# Reading a nanobody interface, one variant at a time

The target is an S1 motif domain-containing protein from Streptomyces, possibly just one domain of it. Its site combines exposed hydrophobic side chains in loops and strands with short helical stretches and scattered charges.

Target sequence: MSEFSWPDRSQVPTPEAINRSWPSTVAALPLGSHVSGRVVARQPFGVFLLIDGVSNALGLAEITAMPHHMELPAMGAVAGEVIWHADRNRQVKIRLDEWALPNSSRLGTTGCATTAPDPSGNNGE

The binder is a 122-residue nanobody, numbered sequentially along its chain rather than by an antibody scheme.

Starting sequence: QVQLQESGGGLVQAGGSLRLSCAASGRTSGLVLMGWFRQAPGKEREFVAAVNFSRGKIYNADSVKGRFTISRDNAKNTVSLQMNSLKPEDTAVYYCAALNRGTRPDSSDLYWGQGTQVTVSS

The two are predicted to dock like this:
């Protein structure tokens, strides 16, 4: 099997369903929420997820949130944190738990979750 | 915020070679990945090759391993795809793709070029 593909259209919501449900998806998945789901497709730029409990959402865990020493996860079960709602492509951006290193591997001098977005858009210079 | 311009497509006989080039311009300070996808008529756009700029990690689709080589010119925000031993099934529109980190996560996205046609005749 090819290791990189788009999600199987029969197993993900249609673009129409994703668009129609987007306000509900955003409301169900506030920034900072912890979710579980599964990787359903892998690409060099990230992995696509179905999110448990939110059937018309499409998740994307992009390599921009991945530590450079790590590799893309395999297909199957994952968990992570909602870090952004990408309005343009109606995608829920996820940082995977394995990408958010424990405090012992990163001294907590900042106290921030790694690059958690600011939903207010302050200093969007 | 990023524009991608492909070049180097054309018509070539099976067994031949082509070299594609893609130049990124605009807000390129956040580029983290560049690569190539291709789309034949009636098919989905499929991955071909990419380079992750963070350690220079290179990815190739199984169908092109050993035949296609992606390379990066750091000074020019340019990637090239050397395509050797071309087959008729390599015929497609080849699209450059780039992942660029913006100032906020919602401005970080995958950008596409206009595409360049590669036609491999027998």

All structures and binding effects here are computed predictions, not laboratory measurements.

Initially, binder L33, F47, A50 and Y59 surround target P44, while binder F37, L99 and L110 meet target F45. Each variant is built on and compared with the reference, the best design so far. Mutations always belong to the binder.

## 1. S108A

What happens when this CDR3 serine loses its hydroxyl?

Result: No real change in binding is expected. The backbone hydrogen bond to target K93 gives way to packing against target T64. The pose shifts, and binder D106 gains a salt bridge to target R95 while binder F37 leaves target F45. These changes may cancel.

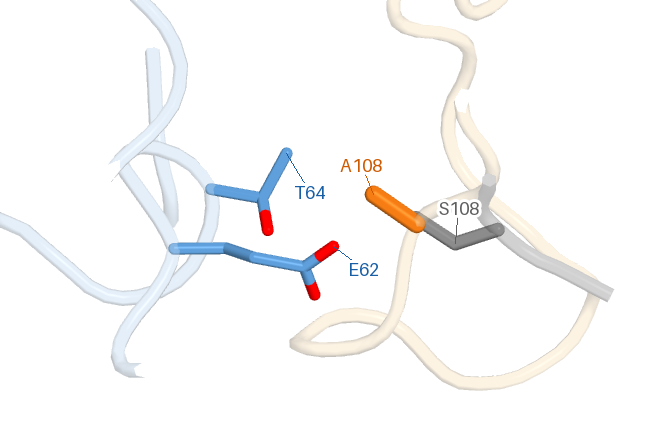
S108A near target E62 and T64, with the old side chain gray, the new one orange and target residues blue. Each close-up shows one of several predicted models, with close polar atoms joined by dashes; the text follows the consensus of the predictions, so the two can differ.

## 2. D109I

How does isoleucine compare with aspartate in CDR3?

Result: Predicted binding stays about level. The aspartate forms a salt bridge with target R88, which isoleucine only grazes in a shifted pose. That charge pair seems dispensable.

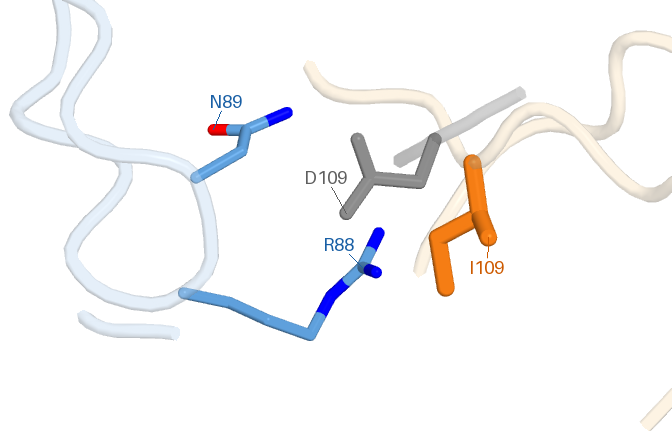
D109I beside target R88 and N89.

## 3. R101E

What does reversing this CDR3 charge do?

Result: The mutation is expected to be neutral. Both side chains rest against target T64, so charge appears to matter little here. Binder F37 loses target F45, and binder S108 its bond to target K93, without evident cost. We still keep the starting design.

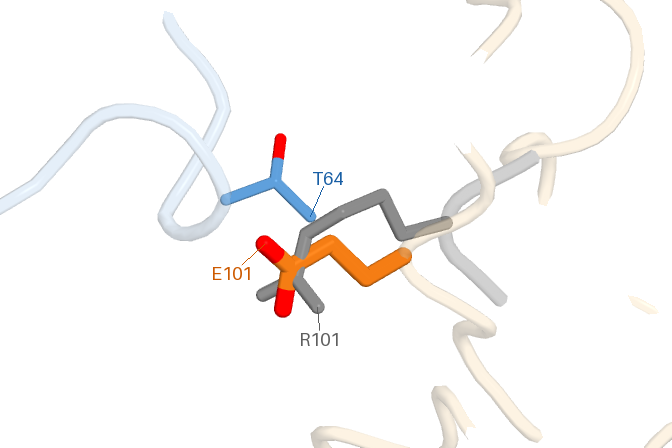
R101E beside target T64.

## 4. V32Q

How does a longer, polar residue fare in CDR1?

Result: Little difference is expected. The pose moves, but glutamine lies against target T64 as valine does, suggesting that this contact does not require a hydrophobic residue.

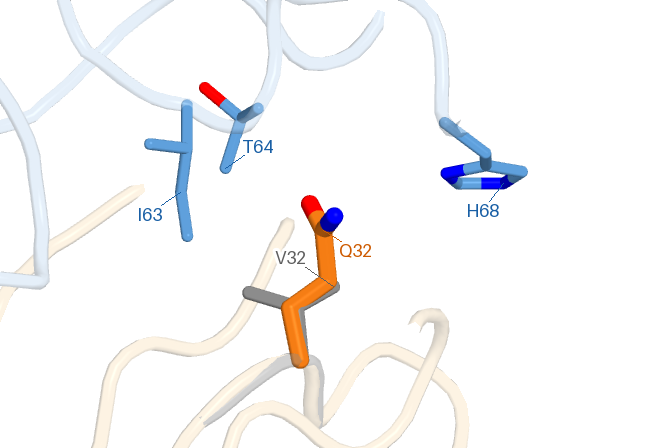
V32Q near target I63, T64 and H68, with the old binder overlaid on the new pose.

## 5. L33S, Y59L, P105F, D109E

What follows from mutating all three CDRs together?

Result: This set is expected to hurt badly. No reliable pose emerges, so the new contacts are unknown. In the reference, binder L33 covers target P44 and I63, and binder Y59 covers target F4 and P44. Shrinking both could undermine that hydrophobic patch, though no mutation is isolated.

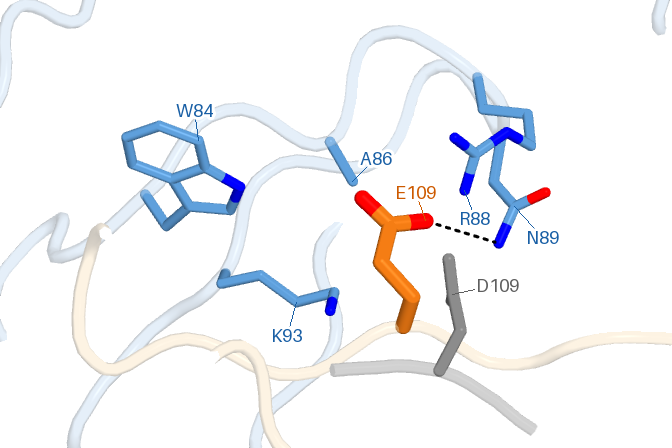
D109E with target W84, A86, R88, N89 and K93.

## 6. V32Q, L33W, R101N, D106F

What if two aromatic rings and two amides enter CDR1 and CDR3?

Result: Expect these to hurt considerably. Binder W33 retains target P44 and I63, Q32 retains target T64, and F106 reaches target I83. However, the pose shifts, binder N101 scarcely reaches target T64, and binder A50 leaves target P44. Tryptophan may crowd the patch, but the contacts do not settle the cause.

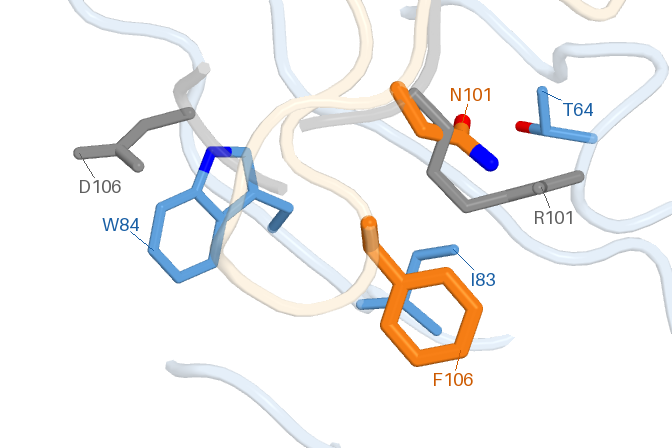
D106F and R101N near target T64, I83 and W84, with the old binder overlaid on the new pose.

## 7. S107V

What does valine do in place of this CDR3 serine?

Result: It is expected to help, and this variant becomes the reference. Serine has no consistent partner, whereas valine nestles against target I83 and W84. Its branched, nonpolar side chain plausibly covers a greasy surface that serine leaves exposed.

The pose also adjusts. Binder R104 hydrogen-bonds to the backbone of target I83, and the backbone of binder D106 bonds to target T64. The gain comes despite R104 approaching the like-charged target R95, and despite binder F37 and L99 losing target F45 and T64, respectively.

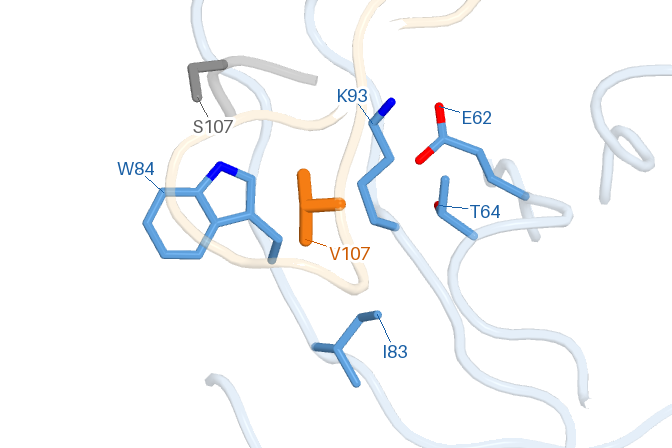
S107V among target E62, T64, I83, W84 and K93, with the old binder overlaid on the new pose.

## 8. S54V

And the same substitution in CDR2?

Result: Here the expected effect is negligible. Valine settles against target H68, which serine only brushes. An extra contact on this loop is apparently not enough by itself.

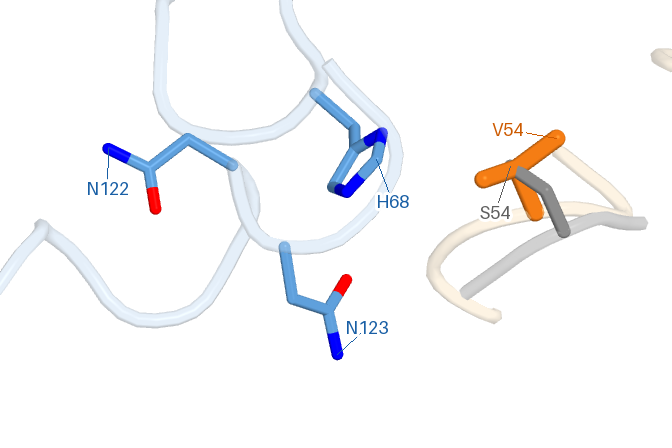
S54V with target H68, N122 and N123.

## 9. K57R

Does the choice of positive residue matter in CDR2?

Result: The two are expected to bind about equally. Either forms a salt bridge with target E71, so the shared charge probably counts for more than the shape.

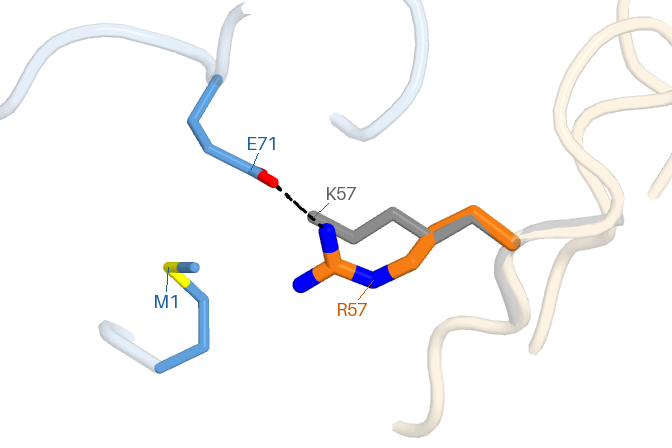
K57R near target M1 and E71, with the old binder overlaid on the new pose.

## 10. G30S

What happens when this CDR1 glycine gains a side chain?

Result: Binding is expected to hold steady. Neither residue makes lasting contact with the target. The reference still carries S107V alone.

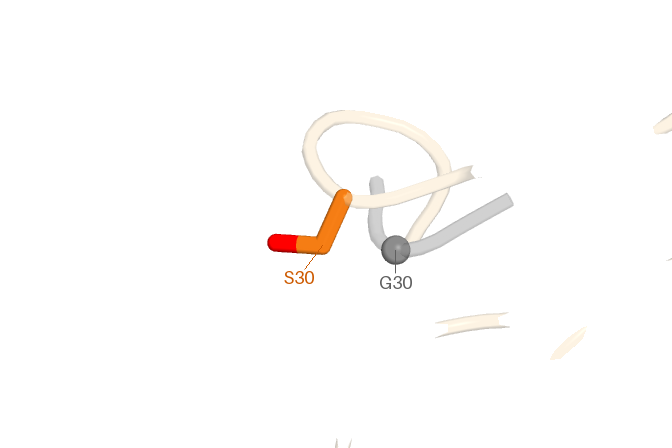
G30S, with no target residue close enough to draw.

## 11. A50S, K57R, P105I, V107A

How do these mutations in CDR2 and CDR3 add up?

Result: Together they are expected to hurt. Binder S50 and R57 keep their partners, and I105 and L99 gain packing on target T64. But alanine at 107 no longer holds target I83 and W84. In the shifted pose, binder R104 loses both of those residues too, and binder Y59 leaves target P44. Shortening V107 is a likely contributor, given variant 7.

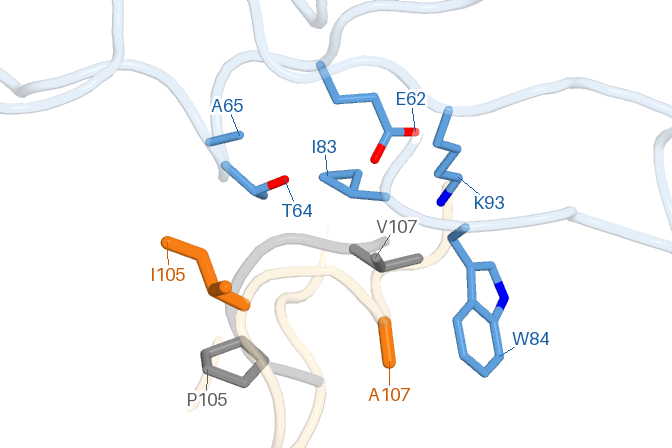
V107A and P105I among target E62, T64, A65, I83, W84 and K93.

## 12. V32F

What about an aromatic ring in CDR1?

Result: No appreciable change is expected. Phenylalanine meets target I63 and T64, just as valine does in the reference. Binder F37 regains target F45 while binder A50 loses target P44. Position 32 again looks tolerant.

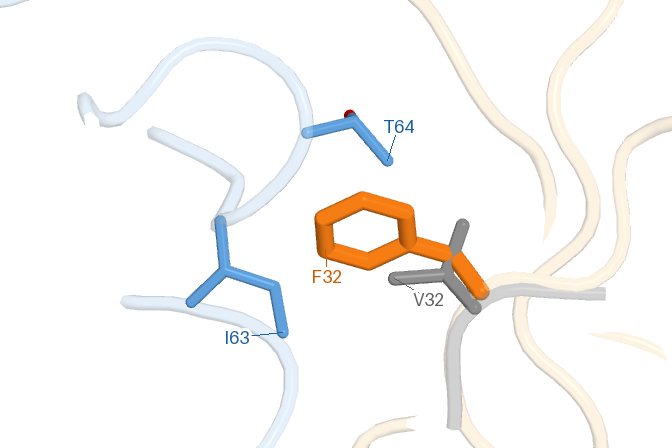
V32F beside target I63 and T64.

## 13. N52D, S54V, D106G, S108A

What comes of pairing two CDR2 mutations with two smaller CDR3 residues?

Result: The combination is expected to help, and all four mutations join S107V in the reference. Binder D52, like asparagine, hardly reaches target I63, while V54 contacts target H68. G106 gives up packing on target A65 and I83 and a salt bridge to target R95, but keeps its backbone bond to target T64. A108 sheds the hydroxyl's bonds to target E62 and T64, retaining backbone bonds to target E62 and K93 and packing on T64.

Meanwhile, binder R55 trades a bond to the target H68 backbone for bonds to the backbones of target I63 and M66, and lies against M66. Binder R101 leaves target T64, and R104 loses its bond to target I83. Smaller residues may let the loops seat better, but no single mutation earns the credit: S54V and S108A were each neutral alone, on earlier references.

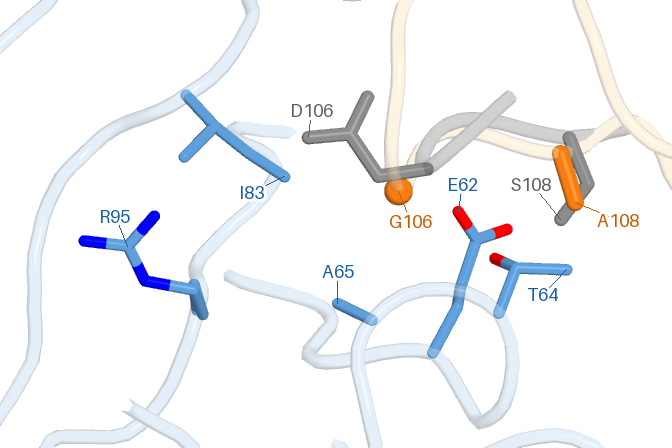
S108A and D106G near target E62, T64, A65, I83 and R95.

## 14. R27D, L99G, G106R, D109F

How does the binder respond to one CDR1 and three CDR3 mutations?

Result: They are expected to hurt severely, and no dependable pose is found. Binder R27 and D109 have no stable partners in the reference, which points toward the other two. L99G removes a side chain covering target F45 and I63, and G106R adds bulk where the backbone meets target T64. Either could be responsible.

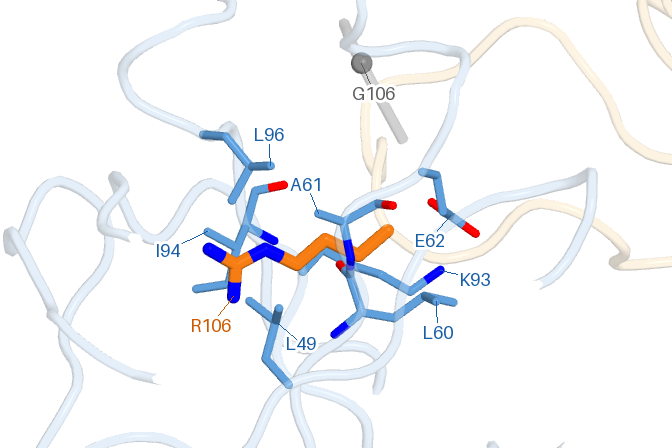
G106R overlaid on the earlier design's pose, near target L49, L60, A61, E62, K93, I94 and L96.

## 15. G30F, R55N, Y59H, V107D

What is the effect of this mixture across the three CDRs?

Result: The set is expected to hurt greatly. Binder F30 finds no partner. N55 replaces arginine's bonds to the backbones of target I63, M66 and P67 with a bond to the H68 backbone. H59 keeps target F4 but loses P44, and D107 loses target I83 and only skims W84. Both arginine's reach and hydrophobic coverage are lost, so the blame may be shared.

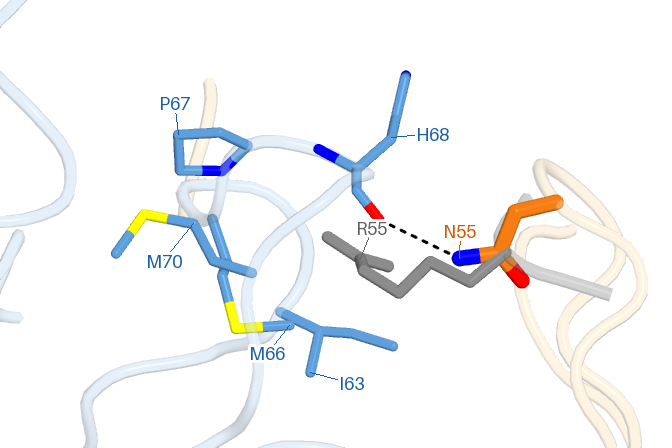
R55N near target I63, M66, P67, H68 and M70.

## 16. D52Y, V54S, G106N, L110F

What if three residues grow and position 54 returns to serine?

Result: Expect this to hurt markedly, although contacts are added. Binder Y52 bonds to the target P44 backbone and packs against P44 and I63, N106 adds target A65, and S54 and F110 keep their partners. Binder V32, F37 and R101 also gain contacts. Yet the pose moves, and binder R55 loses its hold on target I63 and M66. The added bulk may displace more valuable interactions.

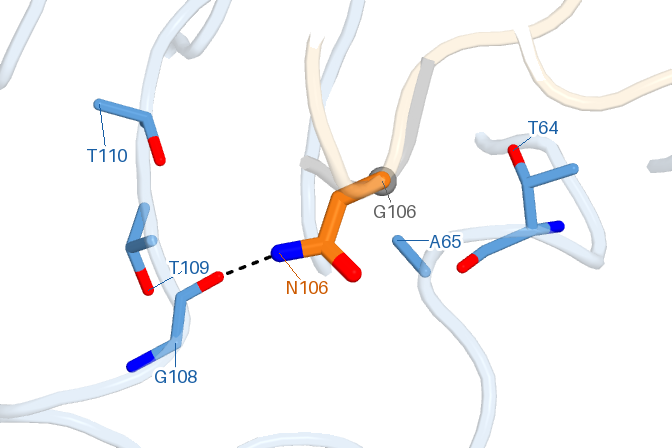
G106N near target T64, A65, G108, T109 and T110, with the old binder overlaid on the new pose.

## 17. G30A, L33Y, Y59N, R104H

How do these substitutions, spread over the CDRs, compare with the reference?

Result: They are expected to hurt substantially. Binder A30 has no steady contact, and H104 preserves packing on target W84. But Y33 loses target I63, N59 loses target P44, and binder V32 leaves target T64. A disrupted hydrophobic patch is a plausible explanation.

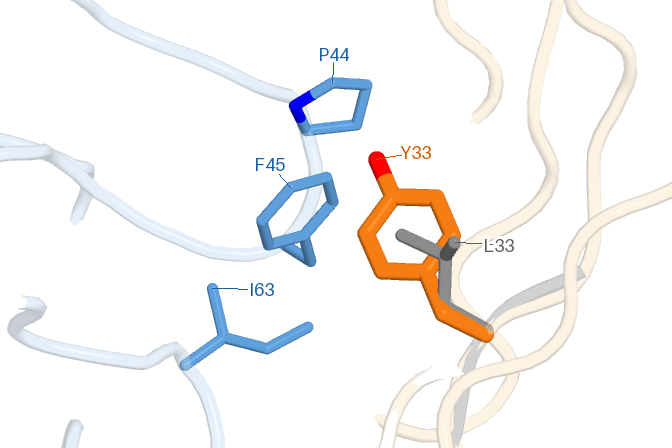
L33Y beside target P44, F45 and I63.

## What this target wants

The best design is variant 13, carrying N52D, S54V, D106G, S107V and S108A. Its interface is confidently modelled, and it is predicted to bind better than the start.

Final sequence: QVQLQESGGGLVQAGGSLRLSCAASGRTSGLVLMGWFRQAPGKEREFVAAVDFVRGKIYNADSVKGRFTISRDNAKNTVSLQMNSLKPEDTAVYYCAALNRGTRPGVADLYWGQGTQVTVSS

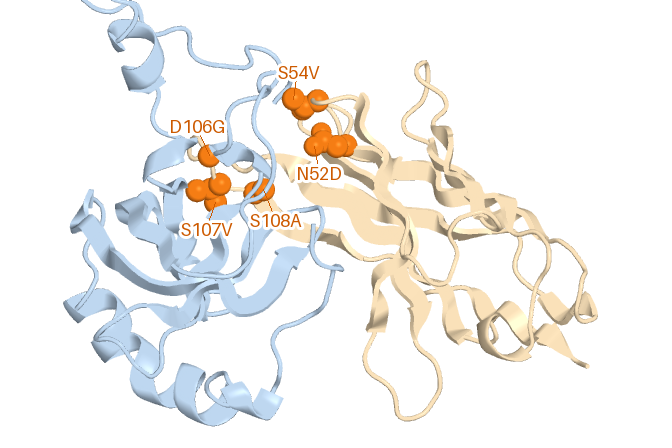
The final complex, with the target pale blue, the binder pale orange and side chains that differ from the start as orange spheres.

The predictions favor hydrophobic coverage of two target patches. Around target F4, W6, P44, F45 and I63, keep binder leucines at 33, 99 and 110, aromatics at 37, 47, 59 and 112, and a small residue at 50. Against target I83 and W84, they favor valine at binder 107, the only mutation that helps on its own.

They also favor the long binder R55 reaching the backbone of target I63, M66 and P67, and, as part of a combination, small residues at binder 106 and 108, whose backbones bond to target T64, E62 and K93. Salt bridges from binder E44 to target R9 and binder K57 to target E71 remain, though their worth is untested. Binder positions 32, 101 and 109 tolerate quite different side chains in single mutations.

The predictions argue against replacing binder L33 or Y59, shrinking or charging V107, stripping L99 or R55, and adding bulk at 52 or 106, although each warning rests on combined mutations. Above all, extra contacts do not guarantee better predicted binding.